# Two-helix minibinder against an Mrr domain: swaps at the interface

The target is the restriction endonuclease type IV Mrr domain-containing protein from Alphaproteobacteria.

Target sequence: MAQRPKPKTKTPVDYVKKVRRLNWDGLEALWTKIQERNTKGWAAGKAFEHLILRAFELSDVDVTWPYDVKLADQIVEQIDGMVQRDGLAALIEAKDYDANLNVEPLAKLRNQLLRRPSGVVGCAFSSKGFTDPAKTLAQYMSPQAILLWQQPEIGHLLTNTRDFKAALKKKHYWLLRTGSPDYDTRTDALP

Starting binder, 63 residues: QRRKDENEDRARDLEELIEFLQSYLRQAKRRFKGGDRRAKRRIKKLQQLLRDVEKELRKVRRR

Predicted complex (target, then binder):
Amino acid sequence: MAQRPKPKTKTPVDYVKKVRRLNWDGLEALWTKIQERNTKGWAAGKAFEHLILRAFELSDVDVTWPYDVKLADQIVEQIDGMVQRDGLAALIEAKDYDANLNVEPLAKLRNQLLRRPSGVVGCAFSSKGFTDPAKTLAQYMSPQAILLWQQPEIGHLLTNTRDFKAALKKKHYWLLRTGSPDYDTRTDALP
Amino acid sequence: QRRKDENEDRARDLEELIEFLQSYLRQAKRRFKGGDRRAKRRIKKLQQLLRDVEKELRKVRRR
């Protein structure tokens, strides 16, 4: 009778295990619950944060799950996640607000980028959209850059293309070519 | 207490952004003064951005 104690699940690690059981269909179902603001079993905002990272993981992108950065045993940053593939790394900020994101999440993500080497970009995910000041700010953050991801694009990726790696590469390419961080992958003729 | 600590972090993030935008605005003004007429649109956008960010900072600081 080999018995393991039943784990008590109150931590970010528990949400990692929970979301990693989901395939693409499962993520689409979770996305629907996020849009309905009905995510029983998830602390506020955690479903969206983990959905985004799992979508990258399913897209063959290396994922670092939510973590804290410490200096002298003091937490100085709380990072929603990090993704990397093919020489591109991005810090993730994912906000499931019942409103468009204002400049504040971008200010936070920018400050986190200031502590990273050149070439690391930010990715800000909104379960809704961004305010006009936030969209304008994203255009004026050079040499830092934050790629913007909004509800309609995220929904399309989850239901149609199911490839966040390709989406990231396209948005990064557009940034490199034009300086613009707000390319919407739905404008492509190909999925 | 937790809310107060979070508001201090939020204010710091916005203050750092304001300093960045102010520096960017000074650079744009120098280019305009030096004859780069294209800098005028950048100056206008940066001034509006600063007003918007300062408004958000005041909301965070409101006691």

Everything below, structures and outcomes alike, was computed with a structure prediction model rather than measured, and may not reflect real binding.

## Y24K and K45E

This mutant put Y24K on the binder's first helix and K45E on its second. The pair was computed to be favorable, and it became the working design. Tyr24 and Lys45 had both packed against the target's Tyr140. Lys24 instead hydrogen-bonded to the backbone of target Ser142, while Glu45 kept the Tyr140 packing and added a hydrogen bond to it. The new polar contacts probably helped, though the two swaps weren't separated.

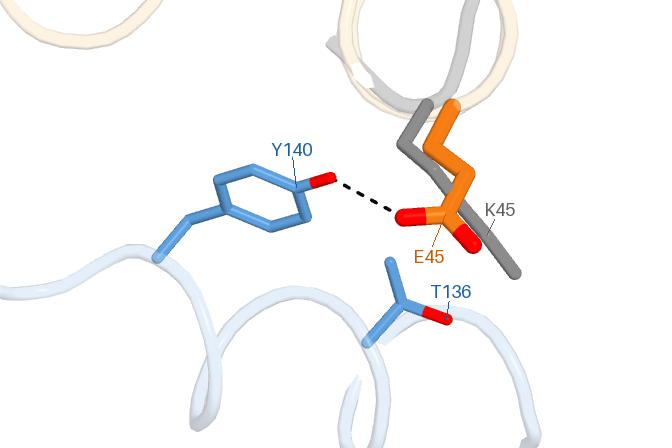
Close-up of K45E near target residues Thr136 and Tyr140, with the old side chain in gray, the new one in orange and the target in blue. Here and below, any dashes link polar atoms that lie close in one sampled model; the text counts only contacts that most of the models share.

## R10H, D13Q, F20W and E45H

Three swaps on helix 1 (R10H, D13Q, F20W) joined E45H on helix 2. Together they were computed to be unfavorable, so the working design stayed put. Arg10 had a salt bridge with target Glu104, and His10 hardly met that residue, although the binder's Arg63 picked up a salt bridge there. Gln13 still packed on Ala107, Lys108 and Asn111 but lost Asp13's hydrogen bond to Asn111. Trp20 kept Arg110 and lost Met141, and His45 held its Tyr140 contacts. The scattered losses fit the result, but no single swap can be blamed.

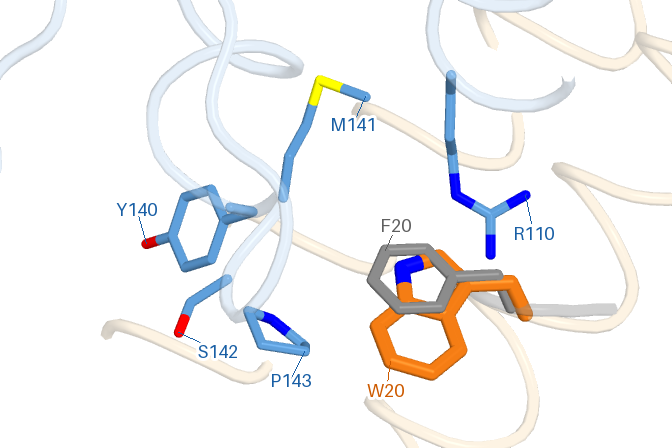
Close-up of F20W, with target residues Arg110, Tyr140, Met141, Ser142 and Pro143.

## D13L and L49N

Here D13L changed helix 1 and L49N changed helix 2. The outcome was computed to be strongly unfavorable, and the mutant was dropped. In the working design, Asp13 packed on target Ala107 and Lys108 and hydrogen-bonded to Asn111, while Leu49 packed on Pro133, Thr136 and Leu137. The model found no placement for this mutant that it trusted, so there are no new contacts to read. One likely reason is that each swap mismatched polarity: a greasy side chain beside Lys108 and Asn111, and a polar one against Pro133 and Leu137.

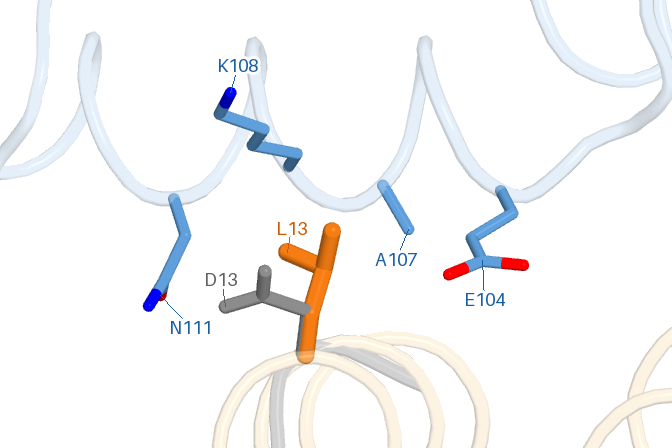
Close-up of D13L laid onto the earlier design's pose, with target residues Glu104, Ala107, Lys108 and Asn111.

## L14M, L17F, R42Y and L46I

This mutant combined L14M and L17F on helix 1 with R42Y and L46I on helix 2. It was computed to be strongly unfavorable and wasn't carried forward. Met14 still packed on target Glu104, and Ile46 still packed on Tyr140. Phe17 even added Arg110 and Met141 to Leu17's contacts with Ala107 and Leu137. Only Tyr42 clearly lost ground, touching Tyr140 less than Arg42 had. These contacts don't explain so large a drop.

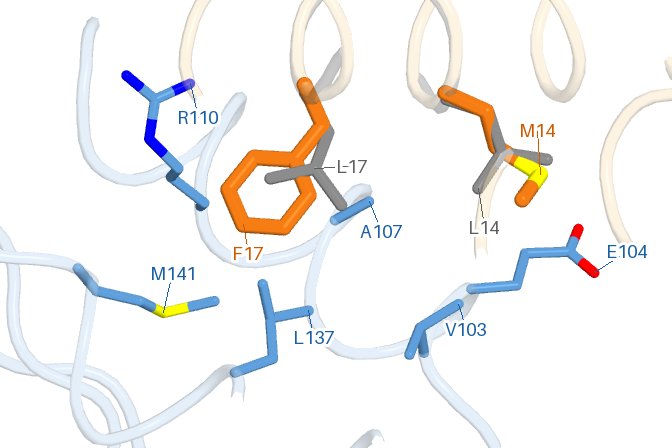
Close-up of L17F and L14M, with target residues Val103, Glu104, Ala107, Arg110, Leu137 and Met141.

## K24I, E45Q, L49D and E56H

K24I sat on helix 1; E45Q, L49D and E56H sat on helix 2. As a set they were computed to be strongly unfavorable, leaving the working design unchanged. Before the swaps, Lys24 hydrogen-bonded to the Ser142 backbone, Glu45 to Tyr140 and Glu56 to Asn102, while Leu49 packed on Pro133, Thr136 and Leu137, all on the target. Again the model gave no reliable placement. A charged Asp49 against that largely nonpolar patch is a plausible contributor, but four swaps came at once.

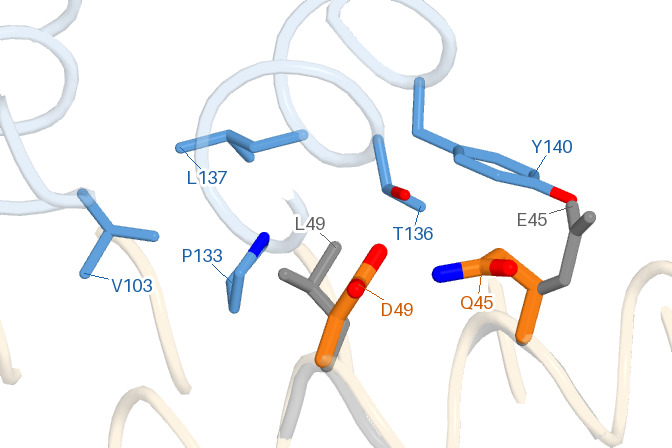
Close-up of L49D and E45Q laid onto the earlier design's pose, with target residues Val103, Pro133, Thr136, Leu137 and Tyr140.

## L17A and R42T

L17A trimmed a helix 1 side chain, and R42T did the same on helix 2. The mutant was computed to be neutral, so the working design stood. Leu17 had packed on target Ala107 and Leu137; Ala17 only grazed Ala107. Thr42 still packed on Tyr140, as Arg42 had. The loss at 17 suggests that this leucine's full size isn't essential, unless the other swap compensated.

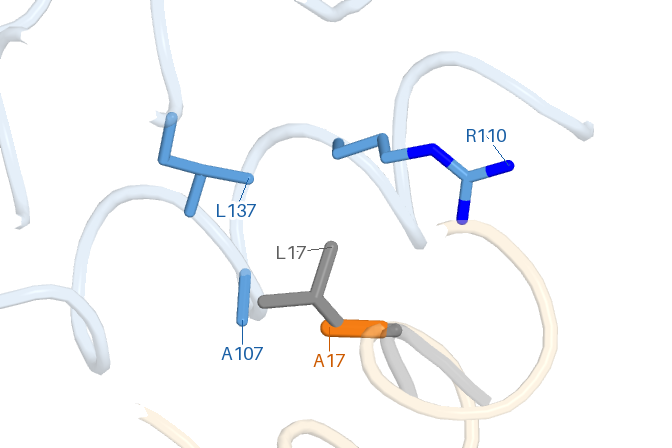
Close-up of L17A, with target residues Ala107, Arg110 and Leu137.

## R10H and R42L

R10H returned, this time with only R42L on helix 2. The result was computed to be neutral, and the working design was kept. His10 packed on target Glu104 and hydrogen-bonded to it, replacing Arg10's salt bridge. Leu42 went on packing against Tyr140. Polar contact with Glu104 may be enough at position 10, without a full salt bridge.

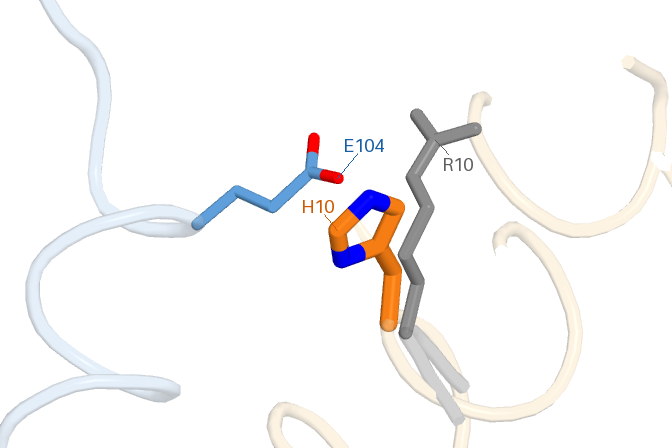
Close-up of R10H beside target residue Glu104.

## E45Y and L49Y

Both swaps, E45Y and L49Y, put a tyrosine on helix 2. They were computed to be strongly unfavorable, so neither was kept. Glu45 had hydrogen-bonded to and packed on target Tyr140, and Leu49 had packed on Pro133, Thr136 and Leu137. No trustworthy placement came out for the mutant. Tyrosine is bulkier than leucine, so crowding at 49 is one possible cause.

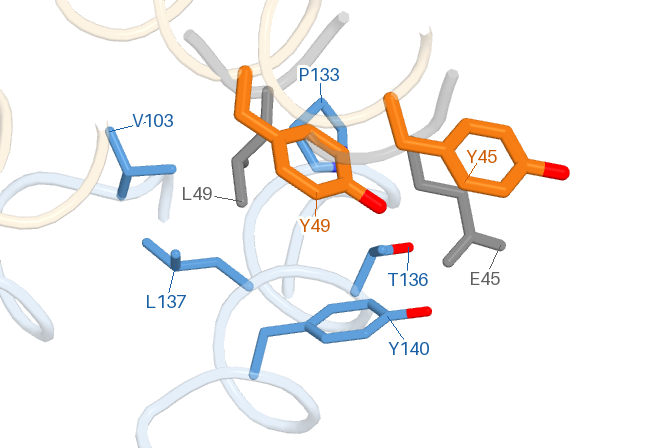
Close-up of L49Y and E45Y, with target residues Val103, Pro133, Thr136, Leu137 and Tyr140.

## R10K, K24T, R42W and V60L

This mutant carried R10K and K24T on helix 1, plus R42W and V60L on helix 2. It was computed to be neutral, with no change to the working design. Lys10 packed on target Glu104 but made no salt bridge. Thr24 lost the hydrogen bond to the Ser142 backbone, Trp42 still packed on Tyr140, and Leu60 made no lasting contact. The lost polar contacts seem dispensable here, or else something in the set offset them.

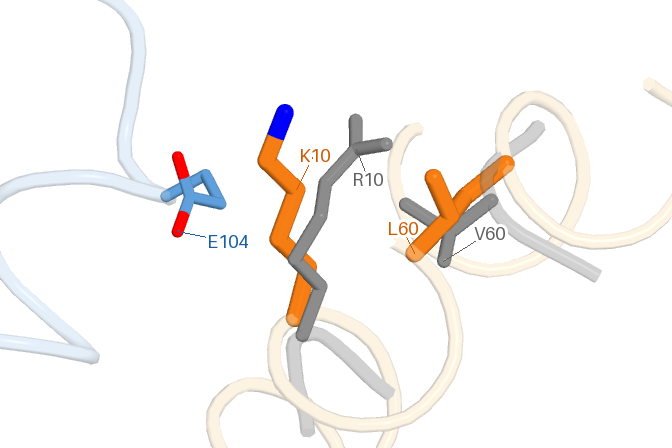
Close-up of R10K and V60L near target residue Glu104.

## K24R and D52E

K24R on helix 1 and D52E on helix 2 each kept the charge and changed the side chain's shape. The pair was computed to be neutral, and the working design remained. Arg24 kept the hydrogen bond to the target's Ser142 backbone. Glu52 held Asp52's packing on Pro133 and added Val103. Preserving the charge at both positions probably explains why so little changed.

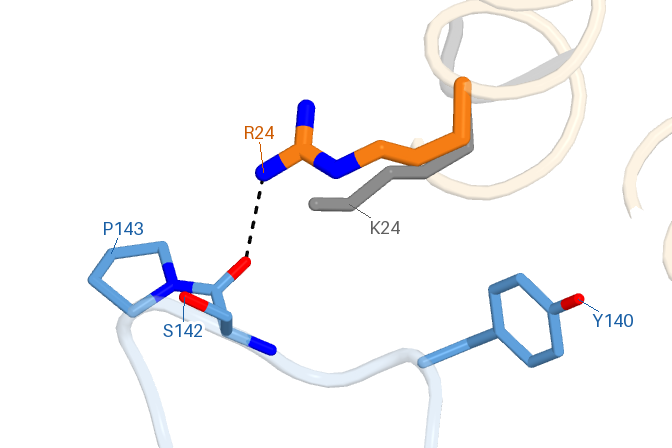
Close-up of K24R, with target residues Tyr140, Ser142 and Pro143.

## D13E, L17V, F20M and K29Q

All four swaps, D13E, L17V, F20M and K29Q, were on helix 1. The mutant was computed to be favorable and became the new working design. Glu13 packed on target Ala107, Lys108 and Asn111, though without Asp13's hydrogen bond to Asn111. Val17 still packed on Ala107 and Leu137, and Met20 still packed on Arg110 and Met141. Residue 29 touched nothing before or after. Nearby, Arg10 lost its salt bridge with Glu104 and came close to the like-charged Lys108. The contacts don't account for the gain, and credit can't be split among the four.

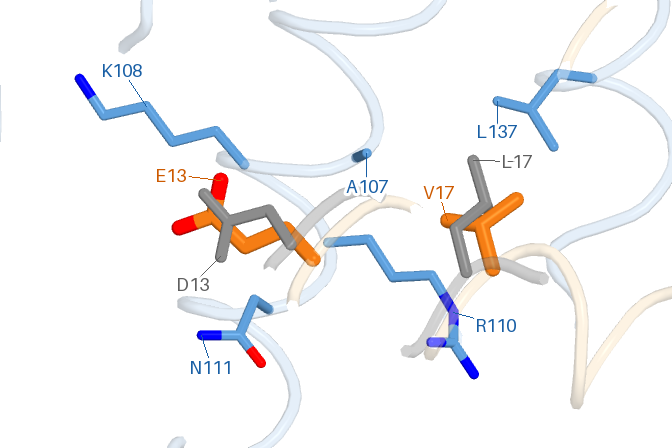
Close-up of D13E and L17V, with target residues Ala107, Lys108, Arg110, Asn111 and Leu137.

## L14W and R42I

L14W enlarged a helix 1 side chain, and R42I replaced a charged one on helix 2. Together they were computed to be strongly unfavorable, so the working design held. Leu14 had packed on target Ala107, whereas Trp14 packed on Val103 and Glu104 instead. Ile42 kept Arg42's packing on Tyr140. Tryptophan's bulk may have disturbed the fit around position 14, though R42I wasn't tested alone.

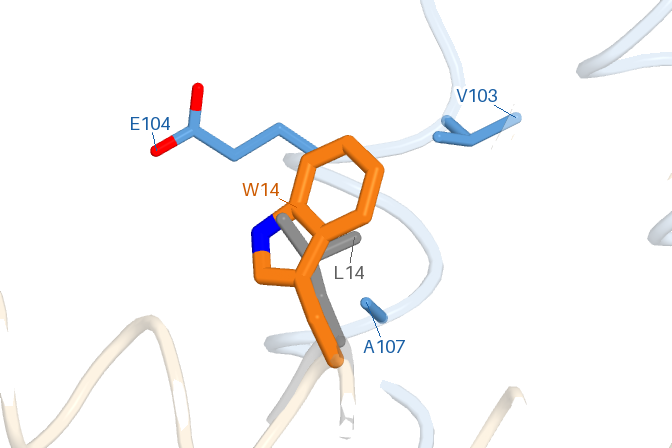
Close-up of L14W, with target residues Val103, Glu104 and Ala107.

## E16Q and E56D

E16Q removed a charge on helix 1, and E56D shortened an acid on helix 2. This mutant was computed to be neutral and wasn't adopted. Gln16 brushed target Arg110 and Asn111, where Glu16 had brushed only Arg110. Asp56 still packed on Val103 but lost Glu56's hydrogen bond to Asn102 and its packing there. That hydrogen bond may therefore add little to the predicted binding.

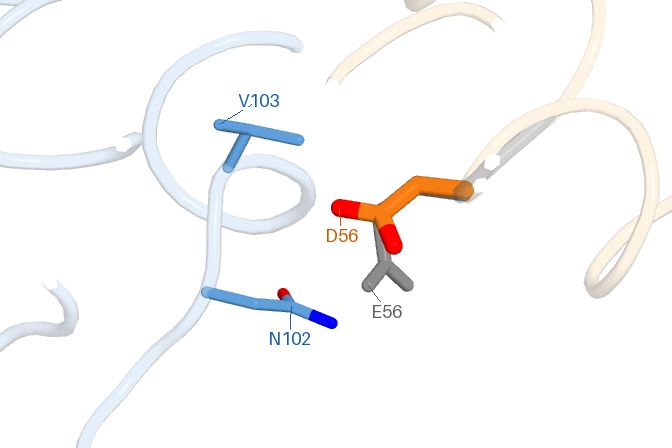
Close-up of E56D, with target residues Asn102 and Val103.

## E45Q and L46A

E45Q and L46A were neighboring swaps on helix 2. The mutant was computed to be unfavorable, and the working design stayed as it was. Gln45 kept both the hydrogen bond to target Tyr140 and the packing on it. Ala46 hardly reached Tyr140, which Leu46 had packed against. The lost bulk at 46 is the likelier cause, but losing Glu45's charge can't be ruled out.

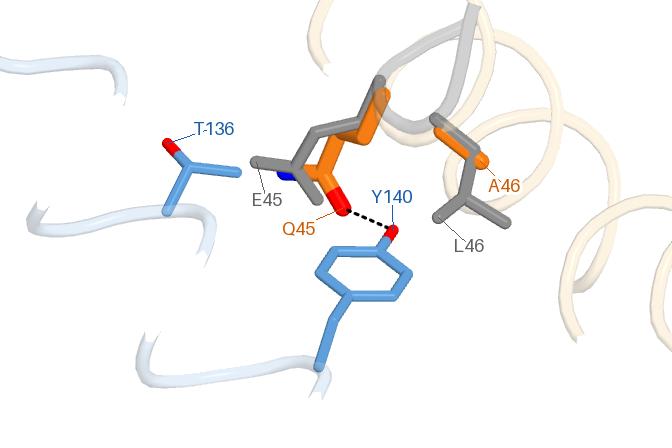
Close-up of E45Q and L46A, with target residues Thr136 and Tyr140.

## E6M and R42E

E6M was on helix 1, and R42E reversed a charge on helix 2. The pair was computed to be neutral, with nothing carried forward. Residue 6 made no steady contact with the target either way. Glu42 packed on target Tyr140 just as Arg42 had, which suggests that charge matters little at this position.

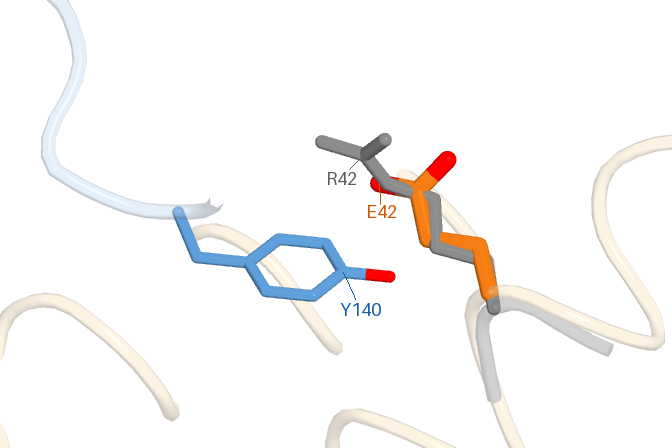
Close-up of R42E beside target residue Tyr140.

## R10T and E56V

R10T on helix 1 and E56V on helix 2 each replaced a charged side chain with an uncharged one. The mutant was computed to be neutral, so the working design was retained. Thr10 packed on target Glu104 but lost Arg10's packing on Lys108, along with the nearby like charge. Val56 gave up the hydrogen bond to Asn102, kept Val103 and gained packing on Glu104. Gains and losses may simply have balanced.

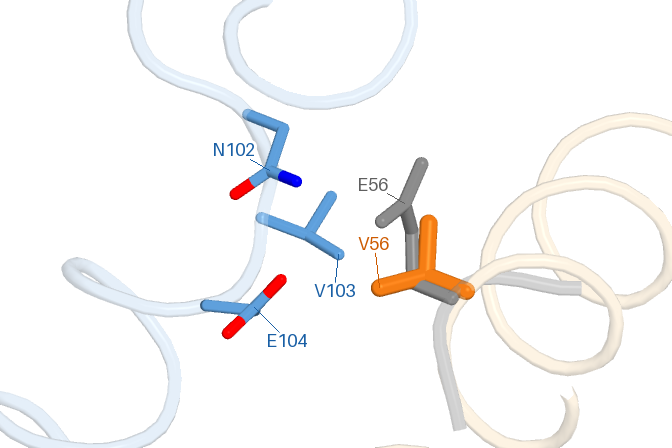
Close-up of E56V, with target residues Asn102, Val103 and Glu104.

## L46M and L49Y

L46M and L49Y both altered leucines on helix 2. This mutant was computed to be strongly unfavorable and was rejected. Leu46 had packed on target Tyr140, and Leu49 on Pro133, Thr136 and Leu137. The model settled on no dependable placement. Tyrosine's extra size at 49 is again a possible reason, with L46M as a second suspect.

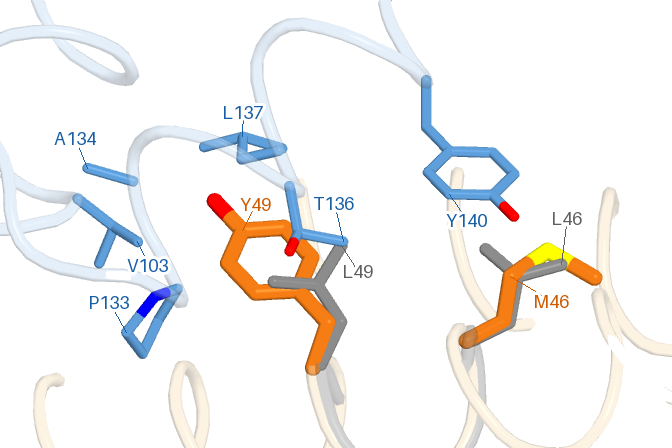
Close-up of L49Y and L46M laid onto the earlier design's pose, with target residues Val103, Pro133, Ala134, Thr136, Leu137 and Tyr140.

## The final design

The best design overall was the mutant with D13E, L17V, F20M and K29Q, built on Y24K and K45E. Against the starting binder, it was computed to be strongly favorable.

Final binder: QRRKDENEDRARELEEVIEMLQSKLRQAQRRFKGGDRRAKRRIKELQQLLRDVEKELRKVRRR

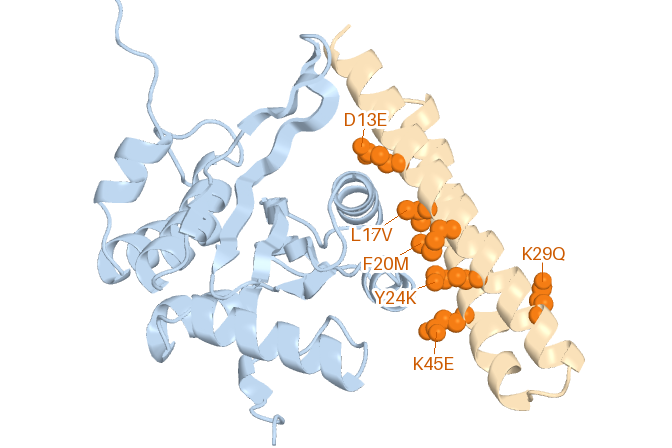
The whole final complex, with the target in pale blue, the binder in pale orange and the side chains that differ from the start as orange spheres.

## What this target wants from a binder

The predictions favor a nonpolar core. Leu49 should face target Pro133, Thr136 and Leu137: Asn, Asp and Tyr there all came with large losses, though always alongside other swaps. Leu46, against Tyr140, is also best kept, since Ile, Met and Ala all appeared in losing mutants. The same caution covers Leu14, where Met and Trp did. Position 17 is more forgiving: Val was in a winning set and Ala in a neutral one, while Phe was in a losing one. At 20, Met is favored over Trp, again only in combination.

Around that core, the predictions favor an acid at 13, beside Lys108 and Asn111, and Glu at 45, beside Tyr140. Lys or Arg at 24 can reach the Ser142 backbone, though Thr was tolerated in one neutral set.

Positions 10, 42 and 56 look adaptable, each having accepted quite different side chains in neutral mutants. What to avoid, above all, is a polar or bulkier residue at 49. Keeping a contact is no guarantee either, as several losing mutants kept most of theirs.